Side chain swaps in a nanobody against a Polynucleobacter DUF4936 family protein

The surface this nanobody covers is the end of a helix and the loop that leads from it into a strand, a patch of exposed leucines and a proline bordered by charged and polar side chains. It belongs to a DUF4936 family protein from Polynucleobacter, and the sequence used may be one domain of that protein. All structures and binding outcomes here are computational estimates, and none has been measured.

Target sequence: MTLYVYFKFFVSDHPMIAGSIREMQEQLLLEYPSLNCDLLKRPHADEEGRETWMEVYRGVASEPSQFIERLKELAFKNDLPQPRRNEIFISID

Starting nanobody: EVQLVESGGGLVQPGGSLRLSCAASGRLSSNFISGWFRQAPGKGRELVASILNSGSLTYYPDSVEGRFTISRDNAKRMVYLQMNSLRAEDTAVYYCAATADSRKARAYVYWGQGTQVTVSS

In silico complex, binder last:
């Protein structure tokens, strides 16, 4: 199972966001020993100058709702851009 | 080749304390997590403490929080687990482990041989 979390924002509103997300992800990696994280973005901002970033989380299949609630808590603590959209995908097997 | 060697296990009475040590040799990445896991007979292996290689961030599950403390000495390449207020349910084989890369993949790929901790009257 893979969780995708994405959001749009003006970088000027959140100049330290990359560091904030990486610190959040490091804390989650300590709490979830099977977790794998990534941080991605679209190559270009939209017509209004907003960037789209995506967090990727793998290795939480046994407790996905608990992980999502913990992630929501940490995202609020770090003042990450809102709204955040969550999408869950599973392997076709 | 990375090797981890645990020591400090033994027999202790309920309410007692033990300090486990983990010596690391070989090349570790610049970004890794150290962890202590335990496995009781007939049970799955569970995480009981983890620490960033910098020492700036630690984690404990509820079952041991307030009783166990993980720490590290980077100059000596040591990781420690201080276990206080031990209970019978803490009886297990304790394993030191480390990840290869703290940023992208968190698979614990380096494991020690384990050290037995027995809490019994």
């Amino acid at each position: 199972m893979t969780l995708y979390v994405y959001f749009k924002f003006f970088v000027s509103d959140h100049p330290m966001i990359a560091g904030s997300i990486r610190e959040m992800q490091e804390q989650l990696l300590l709490e979830y020993p099977s977790l794998n994280c990534d941080l991605l973005k679209r190559p270009h901002a939209d017509e209004e100058g907003r960037e789209t970033w995506m967090e990727v989380y793998r290795g939480v299949a046994s407790e996905p709702s608990q992980f999502i609630e913990r992630l929501k808590e940490l995202a609020f603590k770090n003042d990450l851009p809102q709204p955040r959209r969550n999408e869950i995908f599973i392997s076709i097997d | 080749e990375v090797q981890l060697v645990e020591s400090g296990g033994g027999l202790v009475q309920p309410g007692g304390s033990l300090r486990l040590s983990c010596a690391a040799s070989g090349r570790l990445s610049s970004n890794f997590i150290s962890g202590w896991f335990r496995q009781a007979p007939g049970k799955g292996r569970e995480l009981v403490a983890s620490i960033l290689n910098s020492g700036s961030l630690t984690y404990y599950p509820d079952s041991v929080e307030g009783r166990f403390t993980i720490s590290r000495d980077n100059a000596k390449r040591m990781v420690y687990l201080q276990m206080n207020s031990l209970r019978a349910e803490d009886t297990a084989v304790y394993y030191c482990a480390a990840t290869a890369d703290s940023r992208k993949a968190r698979a614990y790929v380096y494991w020690g041989q384990g050290t037995q901790v027995t809490v019994s009257s």

Numbering runs sequentially along each chain and follows no antibody scheme. In the starting model, the binder's I33 in CDR1 and S50, L52, L57 and Y59 in CDR2 surround target L30. Framework residues F37 and L47 join Y108 of CDR3 against target P33. Each round makes two swaps in the binder and is compared with the reference, the best design so far, which is initially the starting nanobody.

Round 1 makes L52S and Y59R in CDR2. L52 rests on target E26 and L30, and Y59 on target L30 and E31. The predicted effect on binding is strongly detrimental, and the pair is dropped. The variant has no reliable docked position, so its contacts cannot be read. A small serine and a charged arginine probably leave the target leucine with less nonpolar cover.

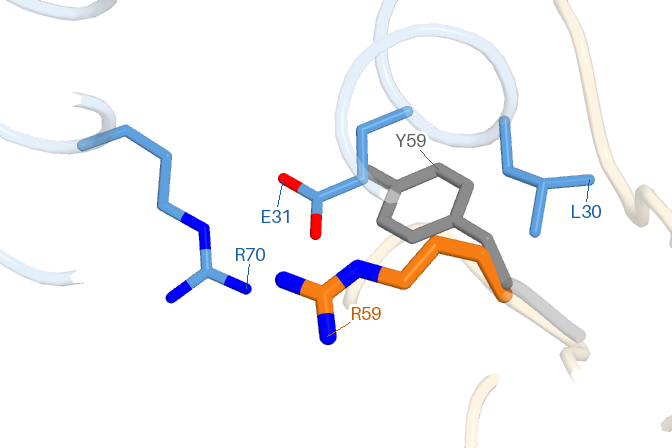
Y59R laid onto the reference pose near target L30, E31 and R70, with the old side chain gray, the new one orange and target residues blue. Dashes in these pictures mark polar contacts in a single prediction; some don't hold up in repeat predictions, and the text doesn't count them.

Round 2 pairs I33T with Y108W. The binder's I33 lies against target L29 and L30, and Y108 against target P33. As modeled, the swaps appear to impair binding severely, and neither is kept. The binding mode becomes uncertain. Threonine puts a hydroxyl beside two leucines and tryptophan may crowd the proline, so either could be responsible.

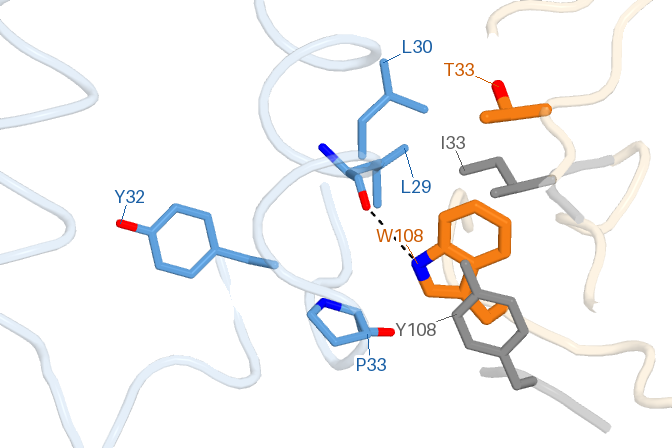
Y108W and I33T with target L29, L30, Y32 and P33.

Round 3 changes CDR3 with R103Y and K104T. R103 sits close to the like charge of target R22, while K104 only grazes target N36 and C37. The variant is predicted to roughly match the reference, which stays in place. Y103 now leans on target R22, and T104 just reaches target N36. Removing a repulsion ought to help, so any benefit is either small or offset by losing the lysine.

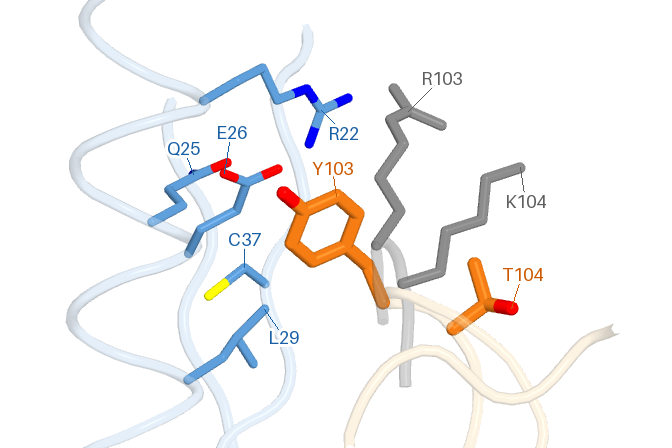
R103Y and K104T with target R22, Q25, E26, L29 and C37.

Round 4 tries S50L and T58V. S50 hydrogen bonds to the backbone of target L30, a residue the binder's T58 only brushes. These swaps are expected to make the binder far less potent at binding, and both are discarded. No dependable complex emerges. Leucine cannot make the serine's hydrogen bond and needs more room, which makes it the likelier culprit.

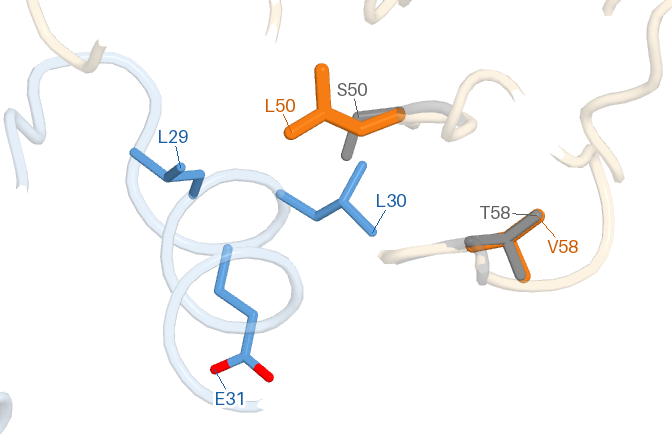
S50L and T58V laid onto the reference pose beside target L29, L30 and E31.

Round 5 introduces L52I, where the leucine contacts target E26 and L30, and R103K, where the arginine is near target R22. Predicted affinity is reduced, and the reference stands. The model cannot place this variant with confidence. Lysine keeps the positive charge beside the target arginine, and isoleucine branches closer to the backbone than leucine, which may spoil the fit despite their similar chemistry.

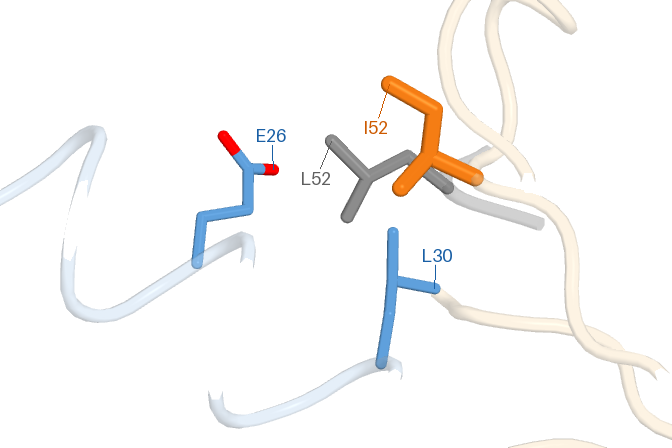
L52I with target E26 and L30.

Round 6 combines S50M and L57T. S50 supplies the hydrogen bond to the target L30 backbone, and L57 covers target Q27 and L30. The computed effect on binding is very unfavorable, so the pair is set aside. With the docking unresolved, the explanation is tentative: methionine gives up the hydroxyl, while threonine may be too short to cover the target leucine.

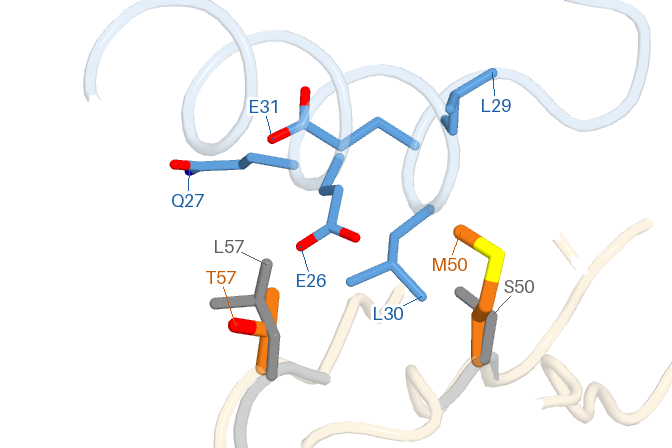
L57T and S50M laid onto the reference pose among target E26, Q27, L29, L30 and E31.

Round 7 makes S50Y and Y59N, replacing the serine bonded to the target L30 backbone and the ring lying over target L30 and E31. In the model, binding appears greatly weakened, and the swaps go no further. There is no trustworthy pose. Tyrosine has a hydroxyl, but probably holds it too far out to stand in for serine, and asparagine offers little of the broad surface Y59 provides.

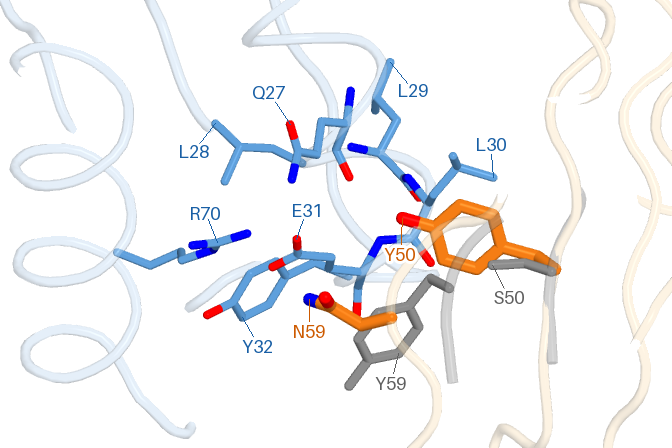
S50Y and Y59N laid onto the reference pose near the target stretch from Q27 to Y32 and target R70.

Round 8 tests I51V and L57F. I51 has only a glancing contact with target L30, whereas L57 sits against target Q27 and L30. The variant is predicted to underperform the reference by a wide margin and is dropped. Its position on the target is unclear. A rigid ring may fit poorly against the helix, or the smaller valine may weaken the support beneath CDR2.

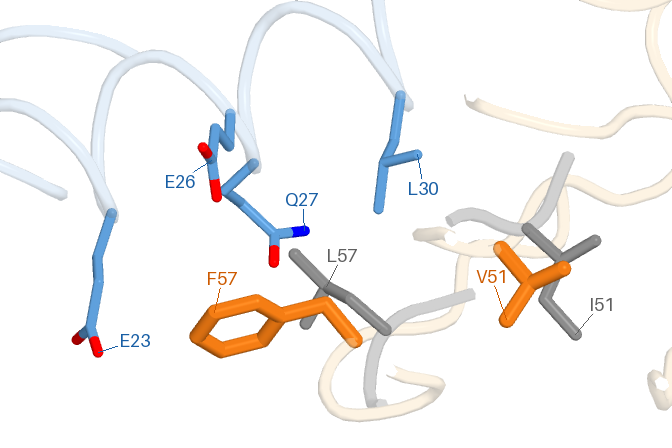
L57F and I51V with target E23, E26, Q27 and L30.

Round 9 joins S50M to R103Q, changing the hydrogen bond partner of target L30 and the charge next to target R22. The pair is expected to leave the binder much less potent at binding and is not retained. Again the complex is poorly defined. Glutamine removes the repulsion, but S50M is shared with round 6, so suspicion falls mainly on the methionine.

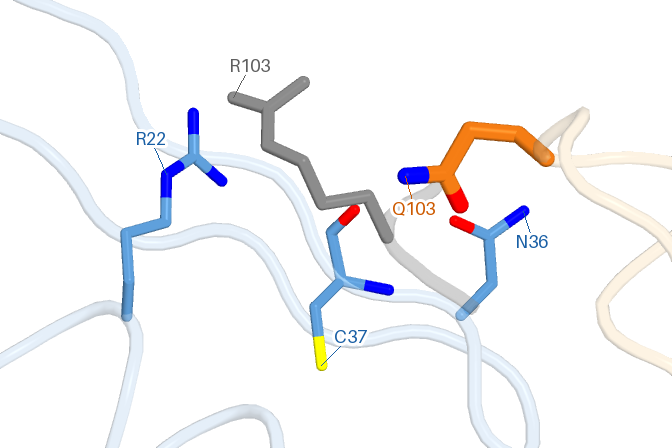
R103Q laid onto the reference pose near target R22, N36 and C37.

Round 10 makes K104Q and A105I in CDR3. K104 lightly touches target N36 and C37, and A105 skims target N36. Affinity is predicted to fall, and the reference is unchanged. No convincing pose results, and such faint original contacts do not explain the loss.

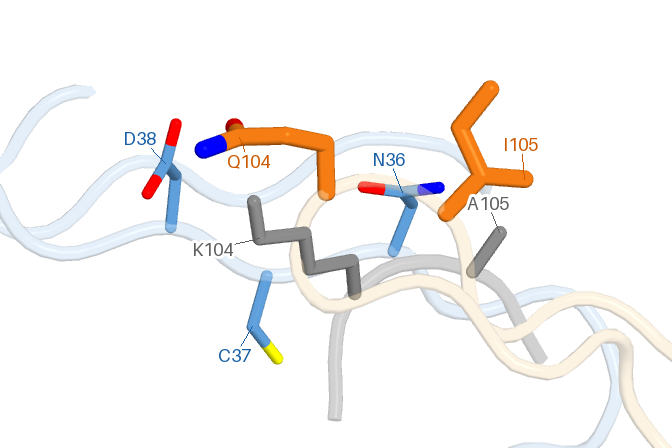
K104Q and A105I with target N36, C37 and D38.

Round 11 pairs T99R with R103Y. T99 has no steady contact with the target, and R103 faces the like charge of target R22. The predicted effect on binding is favorable, and this variant becomes the reference. R99 hydrogen bonds to the target backbone at L29, Y32, P33 and L35. Y103 rests on target R22 and hydrogen bonds to its backbone, while the binder's R106 loses contact with target L29.

Arginine plausibly suits this spot because the end of a helix and its adjoining loop expose carbonyl oxygens, which a long side chain with several donors can reach. The level result with R103Y in round 3 hints that R99 matters, but that variant also carried K104T, so neither swap can take sole credit.

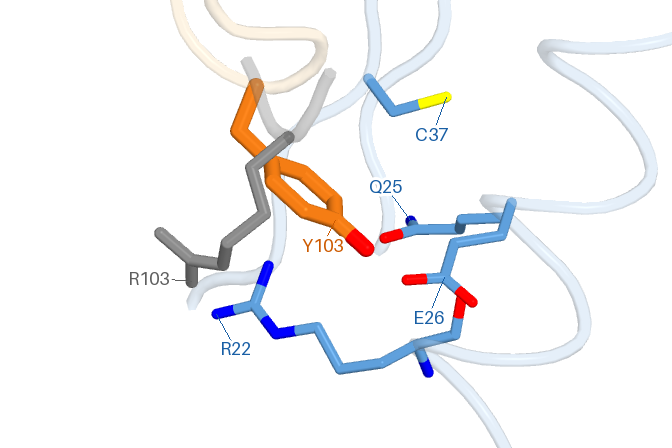
R103Y with target R22, Q25, E26 and C37.

Round 12 adds L57R and S102A to the new reference. L57 contacts target Q27 and L30, and S102 grazes target L29. Modeled binding appears about the same, so the swaps are not carried forward. R57 forms a salt bridge with target E23 and a hydrogen bond to target Q27 while still lying against target L30, and A102 remains marginal. Arginine's flexible hydrocarbon stem seems able to replace leucine, though its new polar contacts bring no evident net gain, perhaps because water competes for them.

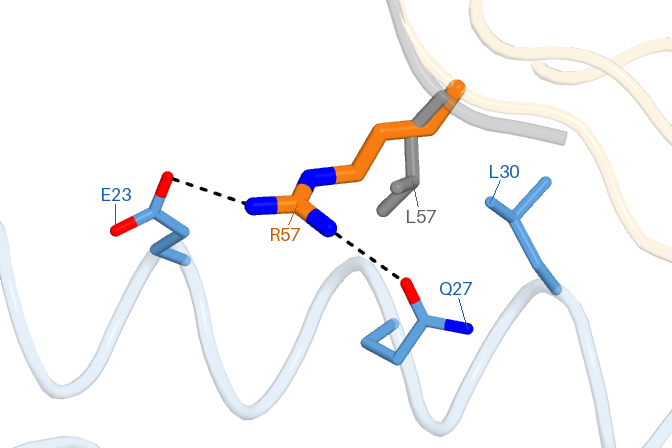
L57R with target E23, Q27 and L30.

Round 13 tries S50F and S102E. S50 both touches target L30 and bonds to its backbone, while S102 is at the fringe of target L29. This binder is predicted to fall far short of the reference and is discarded. It cannot be docked reliably. Phenylalanine fits the pattern of large residues faring badly at position 50, though a glutamate near the target leucine could contribute.

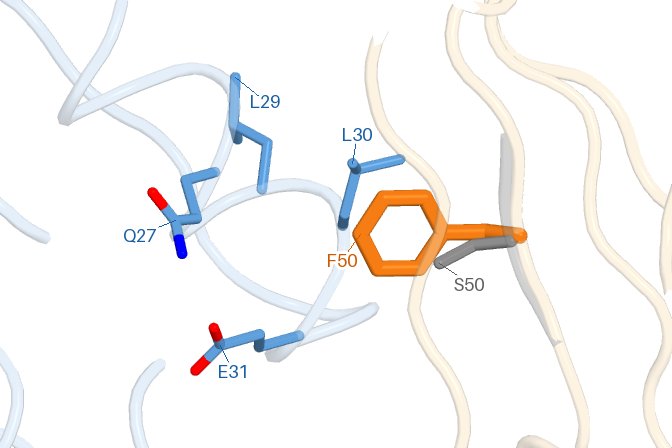
S50F laid onto the reference pose beside target Q27, L29, L30 and E31.

Round 14 makes L52E and T58E. L52 spans target E26 and L30, and the binder's T58 is in slight contact with target L30. The swaps are expected to render the binder far less potent at binding, and neither stays. E52 lies against the like charge of target E26 and no longer covers target L30. E58 remains peripheral, and the binder's L57 loses target Q27. Trading a nonpolar contact for repulsion between carboxylates is the likely cost.

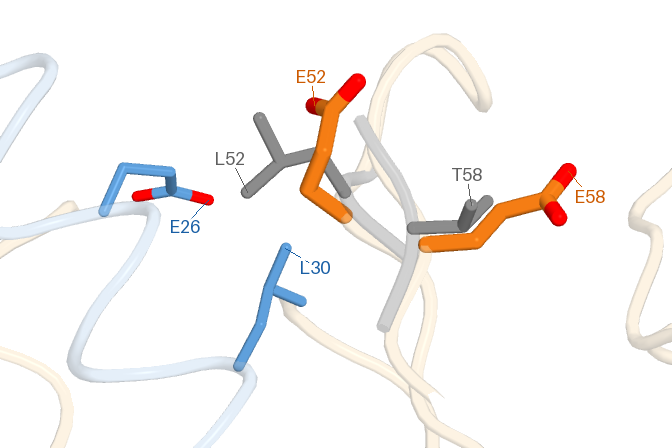
L52E and T58E with target E26 and L30.

Round 15 combines L52F and L57Q, replacing the leucines that meet target L30 alongside target E26 and Q27 respectively. Computed affinity is lower, and the reference holds. F52 keeps the contacts with target E26 and L30, but Q57 only brushes those residues. Thinner cover from position 57 is a reasonable explanation, although the ring at 52 may also fit less well.

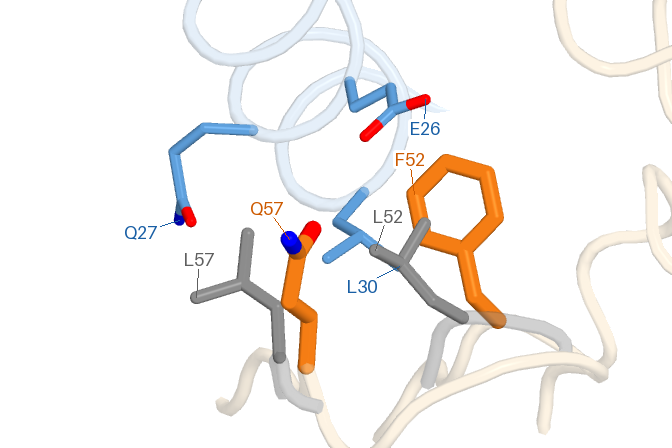
L52F and L57Q with target E26, Q27 and L30.

Round 16 tests F32W and S50T. The binder's F32 makes no lasting target contact, and S50 touches target L30 and bonds to its backbone. The effect on predicted binding is detrimental, and the pair is left behind. T50 preserves both interactions, and W32 still makes no steady contact, so the contacts do not account for the decline. The decline is milder than with larger residues at 50, consistent with a need for a compact hydroxyl side chain.

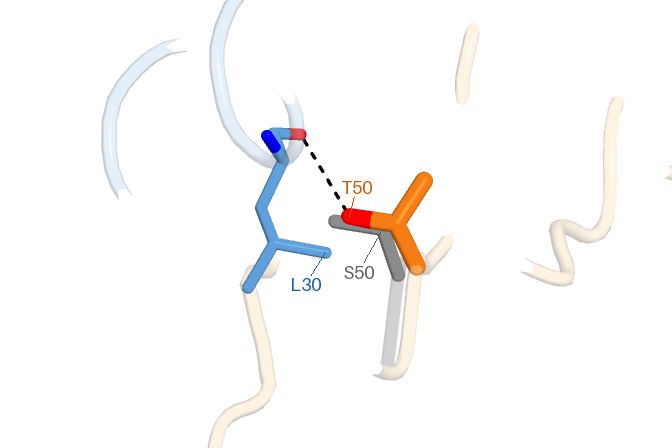
S50T with target L30.

Round 17 makes Y103K and Y108L. Y103 lies on target R22 and bonds to its backbone, and Y108 meets target P33. In the prediction, binding appears badly impaired, and both tyrosines are retained. The variant finds no well-defined pose. Lysine returns a positive charge to the vicinity of target R22, and leucine removes an aromatic face of the kind that proline rings often favor.

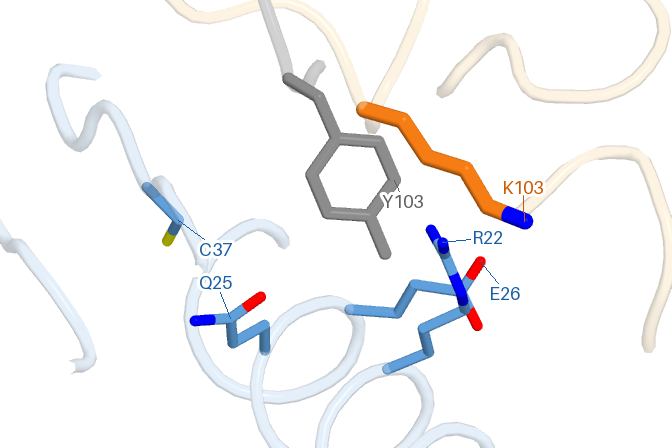
Y103K with target R22, Q25, E26 and C37.

Round 18 pairs N53T in CDR2 with A107G in CDR3. N53 has no steady target contact, and A107 just reaches target P33 and S34. The variant is predicted to outbind the reference and replaces it. T53 still makes no steady contact, and G107 lightly touches target P33, S34 and L35. The notable change is at the binder's Y103, which gains contact with target L29 and C37 and a backbone-to-backbone hydrogen bond with that cysteine. Glycine's flexibility may let CDR3 settle against the target strand, but an indirect contribution from N53T cannot be excluded.

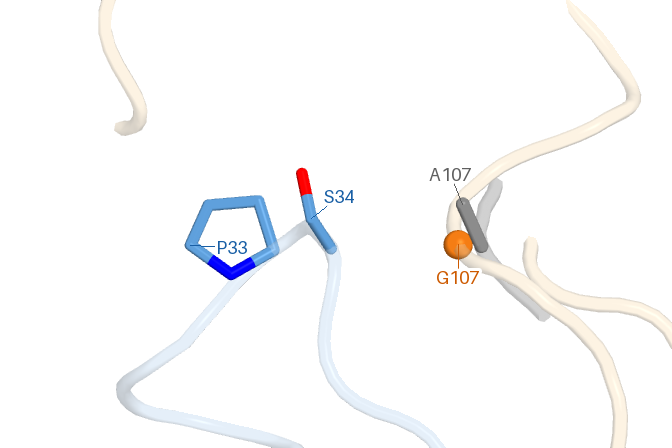
A107G with target P33 and S34.

Round 19 tries S50L and Y103F. S50 still holds target L30 and its backbone. Y103 now contacts target R22, Q25, E26, L29 and C37, with hydrogen bonds to E26 and the C37 backbone. The swaps are expected to make the binder much less potent at binding and are not adopted. No credible pose is found. Both remove a hydroxyl, but S50L also featured in the large loss of round 4, so the value of the tyrosine's hydroxyl remains open.

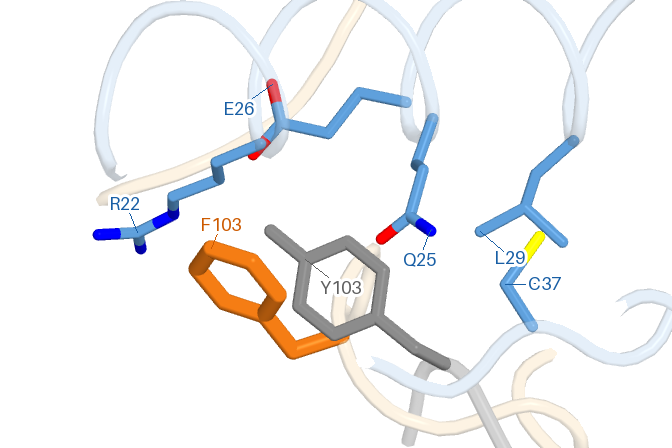
Y103F with target R22, Q25, E26, L29 and C37.

The best design overall is the round 18 variant, carrying N53T, T99R, R103Y and A107G. It is predicted to bind far better than the starting nanobody, with moderate confidence in the modeled interface.

Final nanobody: EVQLVESGGGLVQPGGSLRLSCAASGRLSSNFISGWFRQAPGKGRELVASILTSGSLTYYPDSVEGRFTISRDNAKRMVYLQMNSLRAEDTAVYYCAARADSYKARGYVYWGQGTQVTVSS

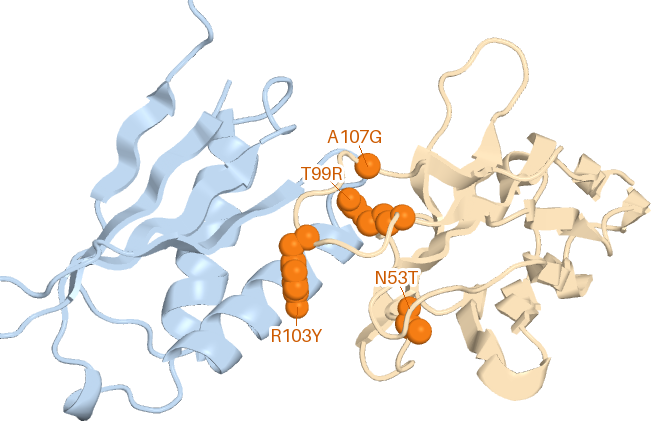
The final complex, with the target pale blue, the binder pale orange and side chains that differ from the start as orange spheres.

The predictions favor a binder that encloses target L30 with nonpolar surface, supplied here by I33, L52, L57 and Y59, and places a small hydrogen bond donor, S50, at its backbone. Arginine appears tolerable at binder position 57. Target P33 is best left against the binder's F37, L47 and Y108, although the framework pair was never varied.

In CDR3, the favored combination is an arginine at 99 reaching the target backbone at P33 and L35, a tyrosine at 103 stretching from the helix to target C37, and possibly a flexible glycine at 107. The binder's K104 forms a salt bridge with target D38 in the final model and seems worth keeping, while its R106 sits near the like charge of target R58, an untested place to look for gains. Since every swap came with a partner, the cautions are inferences: the predictions disfavor large side chains at 50, negative charge at 52, positive charge at 103 and swaps that thin the cover over target L30.